# Nanobody mutations against UPF0102 protein ST44_01010

Burying nonpolar side chains is favorable, but stripping water from charged groups is costly unless they find new partners. This site on UPF0102 protein ST44_01010, from Prevotellaceae, presents both kinds of chemistry side by side. Every structure and binding outcome here comes from computation rather than experiment.

Target sequence: MAQHNDFGKWGEDLAVHYLSEKGYAILERDWRYGHKDIDIIAISDDTLVFVEVKTRRNDTFMRPEQSVDWKKIKNITLAANHYVKMNGIDLQIRFDIISIVAKGADGKCSIDHIESAFLPYYFR

Starting nanobody: QLQLVESGGGLVQAGGSMRLSCAASGSIEGKLMGWHRQAPGKQRELVAAIYRAVIAYDDSVKGRFTISRDNTKNTVYLQMNSLKVEDTAVYYCARLGSSSSKRRYWGQGTQVTVSS

In silico complex, binder last:
């Protein structure tokens, strides 16, 4: 049985592998600026992609609801803007969510990759 | 009108090393540069990208491959260590798109063959 930190790392490792299989190149993992962090920063073709990974142990009859967490979205957007400014980036950017649901203890999971989950200018 | 010419490919034993070079006919400073590869029967895939000081790698090559650039020589390099048979492919240098344009420029490719 994995500890909470191990479960989150497991989900992040799965997301990195998933993205690599789809042709993404990984730039940063657990990138932090102040109290804000971004789980994965990657490049897909010409696009800089900021990825939030959500990992759950939910195998009940009810699916997790994808509710908009405005505070998290705002924090991710602010952190991404800082990354872009600090590195002088002149690339298209995109914000994705990868949702991973562990299916019991047998190592099975489902992965849902939501491309363009929210827009970068959403909080101007 | 930008031309990219790859060199340095060839035959190498598994576990070996090789360095690829990509000479550009114009300035690459401040441009997103990348190495892609295409194995027989597969789609072209991004291997590594460099944008100023920012560097990204495909997870399968991280720790083994190193991308670098020399802006004064308009050259991008790919140092490949601990080569595996799975790394066998044609390697392409590319200048990738920007926020204002997705136009890409590709080299002709250089073959890398890793034998067991």
């Amino acid at each position: 049985m994995a500890q909470h930190n191990d479960f989150g790392k497991w989900g992040e490792d799965l997301a990195v592998h998933y993205l690599s299989e789809k042709g993404y190149a990984i730039l940063e993992r657990d990138w932090r600026y102040g109290h804000k962090d971004i789980d994965i920063i990657a490049i897909s073709d010409d696009t800089l992609v900021f990825v939030e990974v959500k990992t759950r142990r939910n195998d009940t009859f009810m699916r997790p609801e994808q509710s908009v967490d405005w505070k998290k979205i705002k924090n991710i957007t602010l952190a991404a803007n800082h990354y872009v400014k600090m590195n002088g980036i002149d690339l298209q950017i995109r914000f994705d969510i990868i949702s991973i649901v562990a299916k019991g203890a047998d190592g099975k999971c489902s992965i849902d990759h939501i491309e363009s989950a929210f827009l970068p200018y959403y909080f101007r | 009108q930008l031309q990219l010419v790859e060199s340095g490919g060839g035959l190498v034993q598994a576990g070996g090393s090789m360095r690829l070079s990509c000479a550009a006919s114009g300035s690459i400073e401040g441009k997103l540069m990348g190495w892609h590869r295409q194995a027989p029967g597969k789609q072209r895939e991004l291997v590594a990208a460099i944008y100023r000081a920012v560097i990204a790698y495909d997870d399968s090559v991280k720790g083994r491959f190193t991308i670098s650039r020399d802006n004064t020589k308009n050259t991008v390099y790919l140092q490949m260590n601990s080569l595996k048979v799975e790394d066998t492919a044609v390697y392409y240098c590319a200048r990738l798109g920007s926020s204002s344009s997705k136009r890409r420029y590709w080299g002709q490719g250089t073959q890398v063959t890793v034998s067991s």

The starting design, a 116-residue VHH, has no reliably predicted binding mode. All mutations are in the binder, and each trial is compared with the parent sequence, the best design up to that point.

## Trial 1: Arg52→Tyr, Ser98→Tyr, Arg104→Tyr

With Arg52→Tyr, Ser98→Tyr and Arg104→Tyr, affinity is predicted to decrease. These mutations add aromatic rings to CDR2 and CDR3 and remove two positive charges, but no dependable pose emerges to explain the loss.

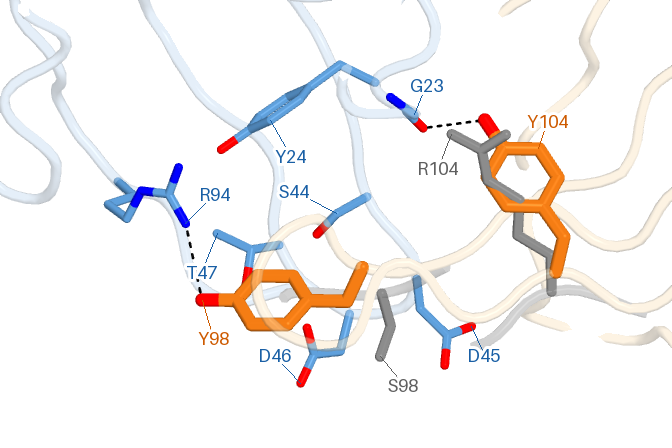
Ser98→Tyr and Arg104→Tyr near target Tyr24, Asp45 and Asp46, with the parent overlaid on the variant's pose, old side chains gray, new ones orange and target residues blue. Here and below, any dashes link polar atoms that lie close in one sampled model; the description keeps to bonds found in a majority of the models.

## Trial 2: Tyr51→Arg, Val54→Trp, Ala56→Met

The binder bearing Tyr51→Arg, Val54→Trp and Ala56→Met is expected to engage the target less tightly than its parent. CDR2 gains charge and bulk, and its placement remains uncertain.

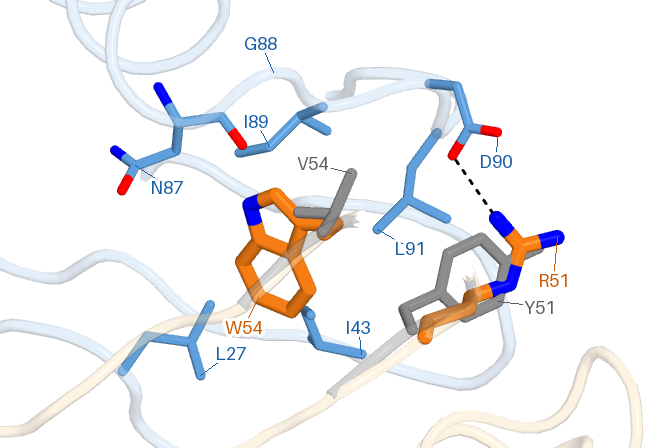
Val54→Trp and Tyr51→Arg, overlaid in the variant's pose near target Leu27, Asn87 and Ile89.

## Trial 3: Tyr51→Thr, Gly97→Leu, Lys102→Asp

With Tyr51→Thr, Gly97→Leu and Lys102→Asp, computed binding appears diminished. CDR2 loses a ring, while CDR3 loses a flexible glycine and reverses a charge. No trustworthy contacts show which matters.

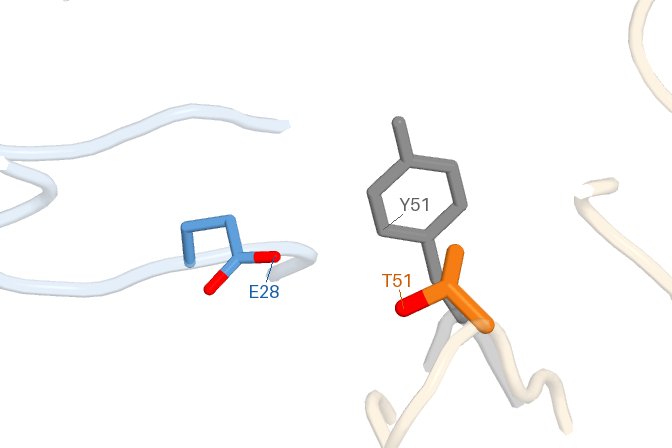
Tyr51→Thr, overlaid in the variant's pose near target Glu28.

## Trial 4: Leu32→Phe, Leu96→Asp

Leu32→Phe with Leu96→Asp is a predicted loss for binding. One leucine becomes aromatic in CDR1 and another acidic in CDR3, again without a credible pose. The starting design remains the parent sequence.

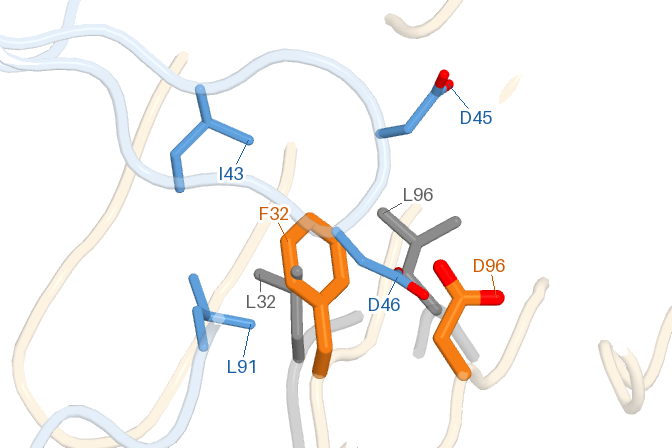
Leu32→Phe and Leu96→Asp near target Ile43, Asp45, Asp46 and Leu91.

## Trial 5: Val54→Leu, Lys102→Arg, Arg104→Lys

When Val54→Leu, Lys102→Arg and Arg104→Lys are modeled, the complex is greatly stabilized, and all three carry forward. A defined pose appears. In CDR2, Leu54 rests against target Tyr83, Asn87 and Ile89. In CDR3, Arg102 lies against target Gln92, and Lys104 forms a salt bridge with target Asp45. Each mutation preserves chemical class, so reach and shape probably matter, though none can be credited alone.

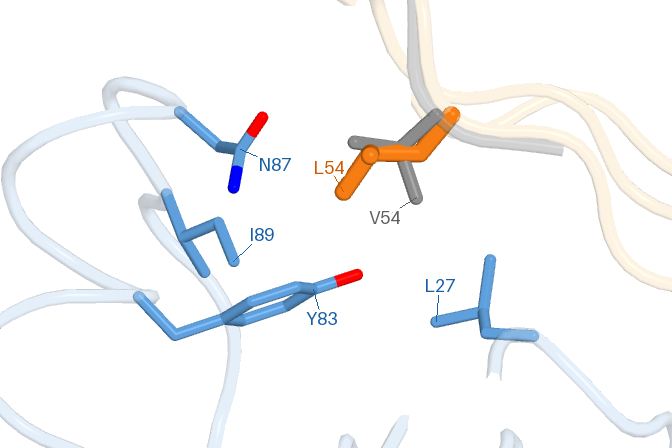
Val54→Leu near target Leu27, Tyr83, Asn87 and Ile89.

## Trial 6: Ile55→Pro, Ser99→Ala

With Ile55→Pro and Ser99→Ala, affinity is predicted to increase, and both join the parent sequence. Binder Pro55, like the isoleucine, only grazes target Ile26 and Leu27. Binder Ala99 keeps the backbone hydrogen bond with target Asp90 and the packing against Asp90 and Leu91, but loses serine's other hydrogen bonds to target Asp90 and Gln92. Binder Leu54 also leaves target Tyr83 and Ile89. These losses do not explain a gain, although proline may help by stiffening CDR2.

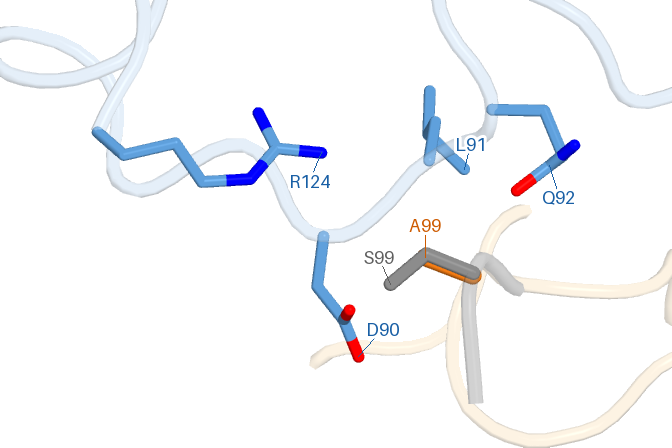
Ser99→Ala near target Asp90, Leu91 and Gln92.

## Trial 7: Tyr51→Arg, Tyr57→Val

The binder bearing Tyr51→Arg and Tyr57→Val is expected to engage far less tightly than its parent. Binder Tyr51 normally hydrogen-bonds to the backbone of target Gly88 and Asp90 while covering Ile89 and Leu91. Binder Tyr57 pairs its backbone with that of target Ile26. The variant has no reliable pose, perhaps because flexible, charged arginine cannot reproduce the ring's fit.

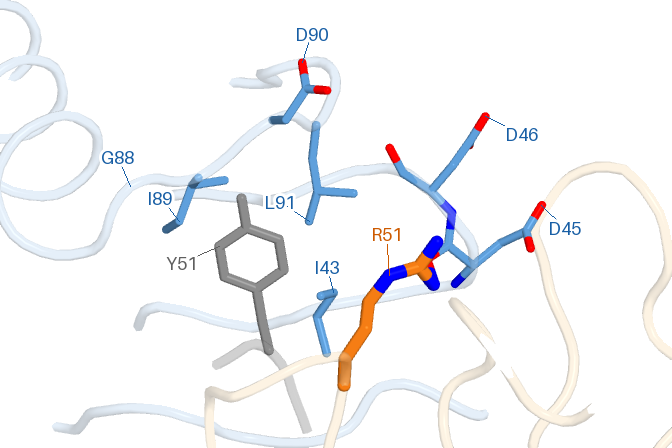
Tyr51→Arg near target Gly88, Ile89, Asp90 and Leu91.

## Trial 8: Leu32→Gly, Leu96→His, Ser100→Gly

With Leu32→Gly, Leu96→His and Ser100→Gly, computed binding appears sharply diminished. In the parent sequence, Leu32 sits against target Asp46 and Leu91, Leu96 skims target Asp45 and Asp46, and Ser100 hydrogen-bonds to target Asp90. The glycines remove contacting side chains and loosen two loops, which may be why the pose becomes uncertain.

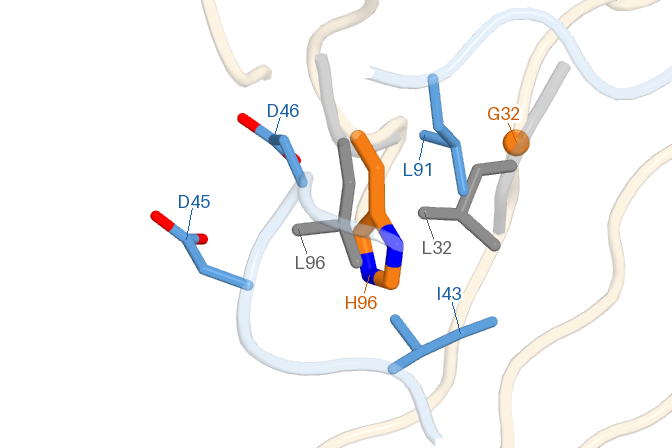
Leu32→Gly and Leu96→His near target Asp45, Asp46 and Leu91.

## Trial 9: Asp58→Met, Gly97→Lys

Asp58→Met with Gly97→Lys is a large predicted loss for binding. Binder Asp58 hydrogen-bonds to Ser20 on a target helix, whereas methionine merely brushes target Ser20, Tyr24 and Ala25. Binder Lys97 presses against target Asp46, which glycine hardly reaches, and binder Arg102 loses target Gln92. The missing hydrogen bond or a disturbed CDR3 could be responsible.

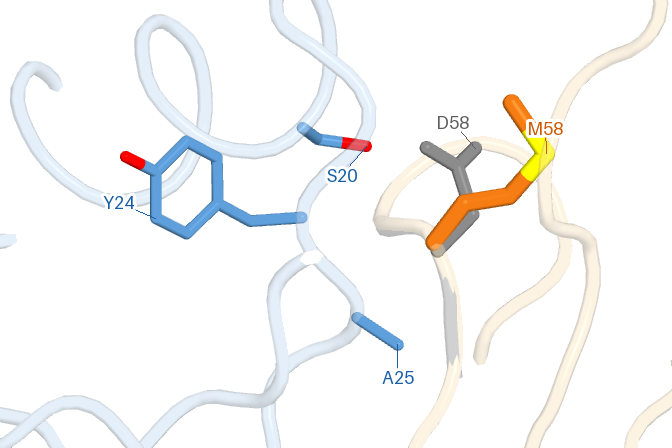
Asp58→Met near target Ser20, Tyr24 and Ala25.

## Trial 10: Pro55→Ile, Ala99→Ser, Lys104→Arg

When Pro55→Ile, Ala99→Ser and Lys104→Arg are modeled, the complex is about as stable as before, so the parent sequence stays. The two reversions bring back the contacts lost in trial 6. Binder Arg104 bridges to target Asp46 instead of Asp45, and binder Leu96 settles against that same Asp46. Because only Arg104 separates this variant from the trial 5 design, arginine plausibly offsets the reversions.

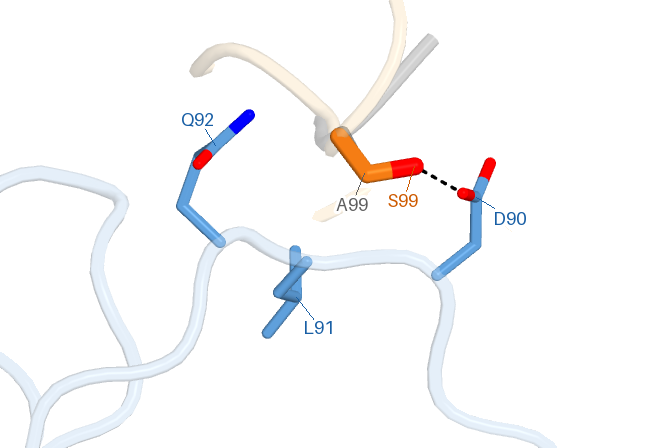
Ala99→Ser near target Asp90, Leu91 and Gln92.

## Trial 11: Leu32→Phe, Leu54→Asn, Ser98→Ile

With Leu32→Phe, Leu54→Asn and Ser98→Ile, affinity is predicted to fall steeply. All three parent residues supply packing: Leu32 with target Asp46 and Leu91, Leu54 with target Asn87, and Ser98 with target Asp90. The variant cannot be placed reliably. Extra bulk at binder positions 32 and 98, or polarity at 54, may spoil the fit.

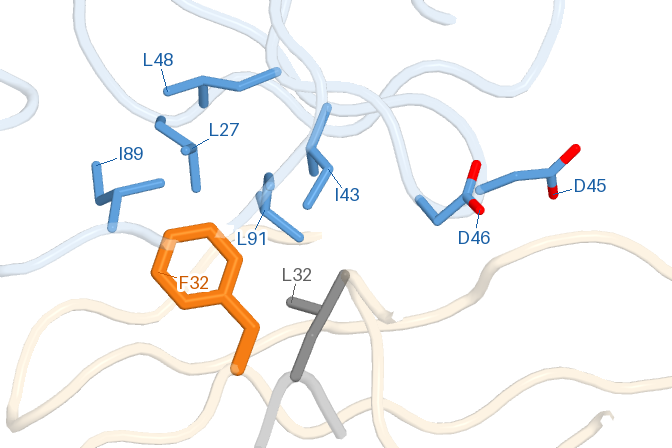
Leu32→Phe near target Ile43, Asp46 and Leu91.

## Trial 12: Ala49→Tyr, Leu54→Trp

The binder bearing Ala49→Tyr and Leu54→Trp is expected to engage much less tightly than its parent. Binder Ala49 lightly contacts target Ile43, and binder Leu54 leans on target Asn87. With large rings at both positions, no dependable pose remains, suggesting that CDR2 has little spare room.

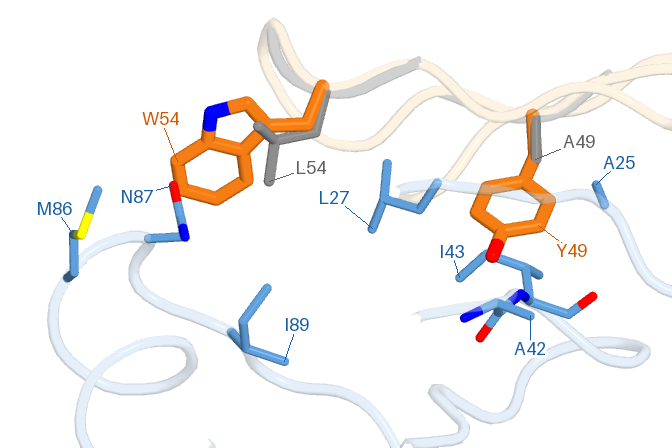
Ala49→Tyr and Leu54→Trp, overlaid on the parent's pose near target Leu27, Ile43 and Asn87.

## Trial 13: Leu32→Asn, Leu96→Tyr

With Leu32→Asn and Leu96→Tyr, computed binding appears diminished. Binder position 32 trades packing against target Asp46 and Leu91 for a hydrogen bond to the backbone of target Asp45, against which binder Tyr96 now rests. The pose shifts, creating contacts that include a salt bridge from binder Lys31 to target Asp90. However, binder Tyr51 loses its hydrogen bonds to the target backbone, and framework Leu46 leaves target Ala25. The new contacts seem worth less than those they displace.

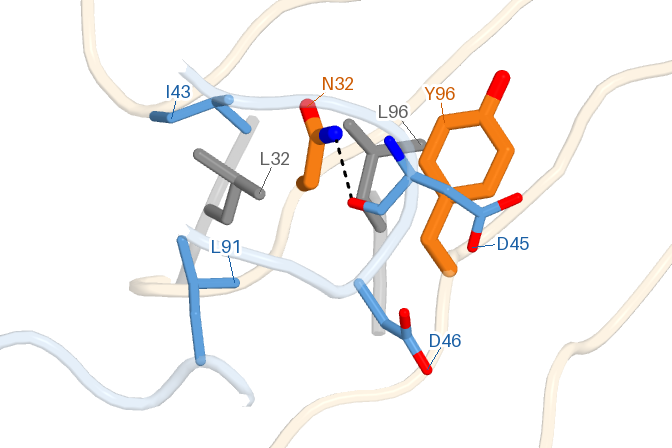
Leu32→Asn and Leu96→Tyr near target Asp45, Asp46 and Leu91.

## Trial 14: Lys31→Arg, Ala53→Thr

Lys31→Arg with Ala53→Thr is a predicted gain for binding, and both carry forward. Neither position, in CDR1 and CDR2 respectively, contacts the target consistently before or after. Elsewhere, new salt bridges join binder Arg102 to target Asp45 and binder Lys104 to target Asp46. The benefit is presumably indirect, perhaps through loop positioning.

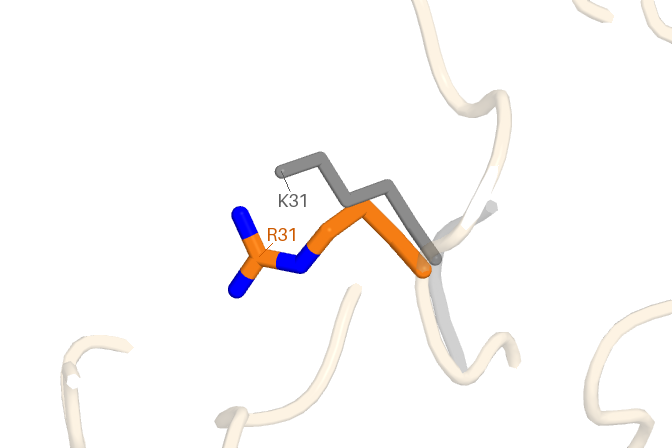
Lys31→Arg, with no target residue close enough to be drawn.

## Trial 15: Leu54→Tyr, Ala56→Ile

When Leu54→Tyr and Ala56→Ile are modeled, the complex is strongly destabilized. In the parent sequence, Leu54 meets target Asn87, and the Ala56 methyl fits against Ala25 and Leu27 on a target strand. The variant lacks a clear pose, possibly because the larger side chains push CDR2 away from that strand.

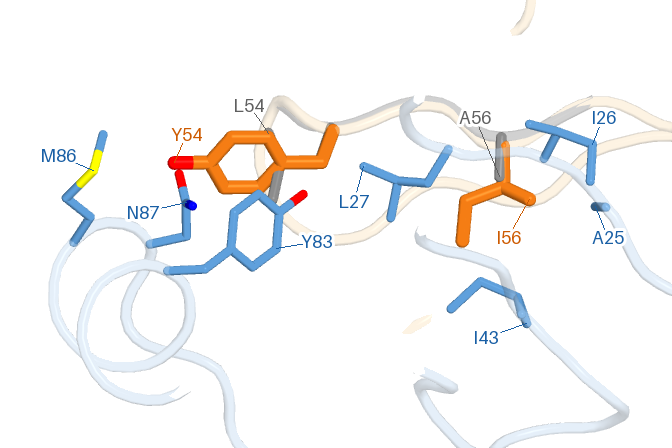
Ala56→Ile and Leu54→Tyr, overlaid on the parent's pose near target Ala25, Leu27 and Asn87.

## Trial 16: Ser98→Pro, Ala99→Gly, Lys104→Ser

With Ser98→Pro, Ala99→Gly and Lys104→Ser, affinity is predicted to drop sharply. Binder Ser98 makes only glancing contact in this parent, but Ala99 hydrogen-bonds through its backbone to target Asp90 and Gln92 and lies against Asp90 and Leu91. Proline and glycine may reshape this segment, while serine cannot replace the salt bridges from binder Lys104 to target Asp45 and Asp46. Either effect could leave the pose unresolved.

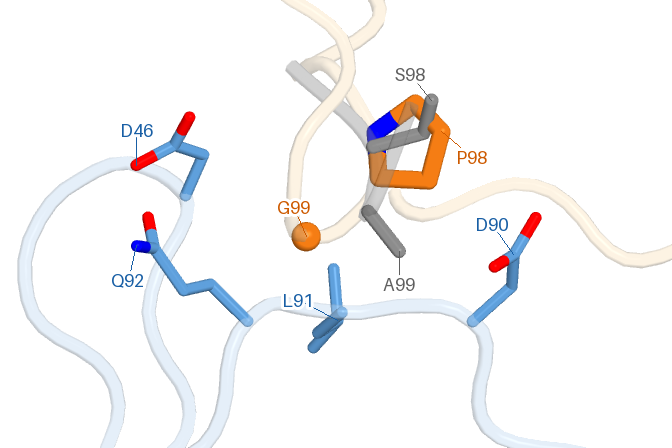
Ala99→Gly and Ser98→Pro near target Asp90, Leu91 and Gln92.

## Trial 17: Tyr51→Phe, Ser98→Ala, Lys104→Glu

The binder bearing Tyr51→Phe, Ser98→Ala and Lys104→Glu is expected to engage far less tightly than its parent, with no convincing pose. Phenylalanine lacks the hydroxyl for bonding to the backbone of target Gly88 and Asp90, and glutamate would face target Asp45 and Asp46 with like charge. Both seem likelier causes than trimming the lightly engaged binder Ser98, though none is isolated.

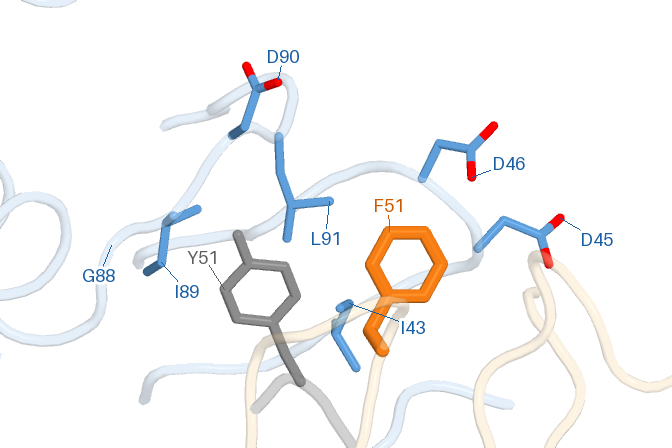
Tyr51→Phe near target Gly88, Ile89, Asp90 and Leu91.

## Trial 18: Leu54→Val, Pro55→Thr, Lys104→Ser

Combining Leu54→Val, Pro55→Thr and Lys104→Ser is a large predicted loss for binding. Valine has less reach toward target Asn87, threonine frees the backbone beside target Ile26 and Leu27, and serine removes the charge facing target Asp45 and Asp46. The pose becomes uncertain, as in trials 16 and 17, which points to the lost positive charge as a shared cause.

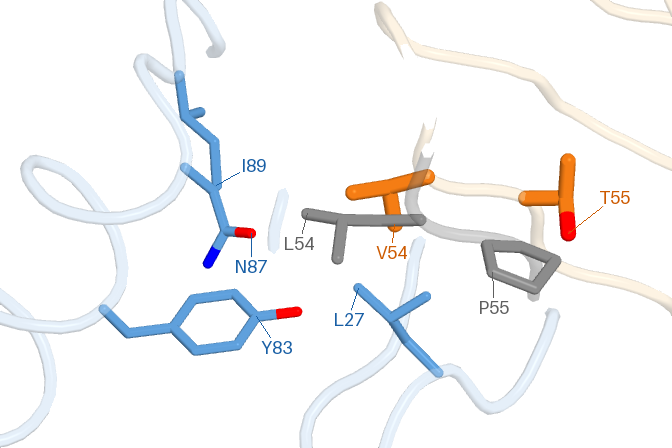
Leu54→Val and Pro55→Thr near target Leu27, Tyr83, Asn87 and Ile89.

## The design with Lys31→Arg, Ala53→Thr, Val54→Leu, Ile55→Pro, Ser99→Ala, Lys102→Arg and Arg104→Lys

The best design comes from trial 14 and includes the mutations of trials 5 and 6. It has a confidently modeled interface and is predicted to bind far better than the start.

Final sequence: QLQLVESGGGLVQAGGSMRLSCAASGSIEGRLMGWHRQAPGKQRELVAAIYRTLPAYDDSVKGRFTISRDNTKNTVYLQMNSLKVEDTAVYYCARLGSASSRRKYWGQGTQVTVSS

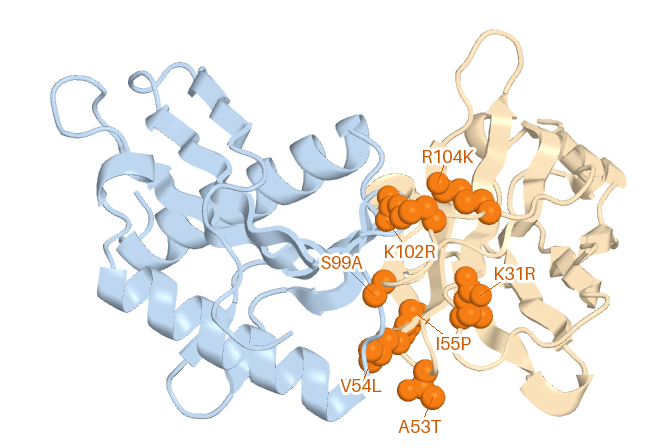
The final complex, with the target pale blue, the binder pale orange and side chains that differ from the start as orange spheres.

## What this target wants from a binder

The predictions favor positive side chains at binder positions 102 and 104, facing target Asp45 and Asp46. Arginine serves at 102, and either lysine or arginine appears workable at 104. Along the target loop from Gly88 to Gln92, they favor binder Tyr51 for its ring and hydroxyl, Leu32 for packing, and a small residue at 99 whose backbone pairs with target Asp90.

Elsewhere in CDR2, they favor medium-sized Leu54 against target Asn87 and small Ala56 against target Ala25 and Leu27. The backbone of binder Tyr57 pairs with target Ile26, and binder Asp58 offers a polar partner to target Ser20.

The predictions disfavor large rings at binder positions 49 and 54, replacing Leu32 or Tyr51, and neutral or acidic residues at 104. Because every trial combines mutations, these position-by-position preferences remain inferences.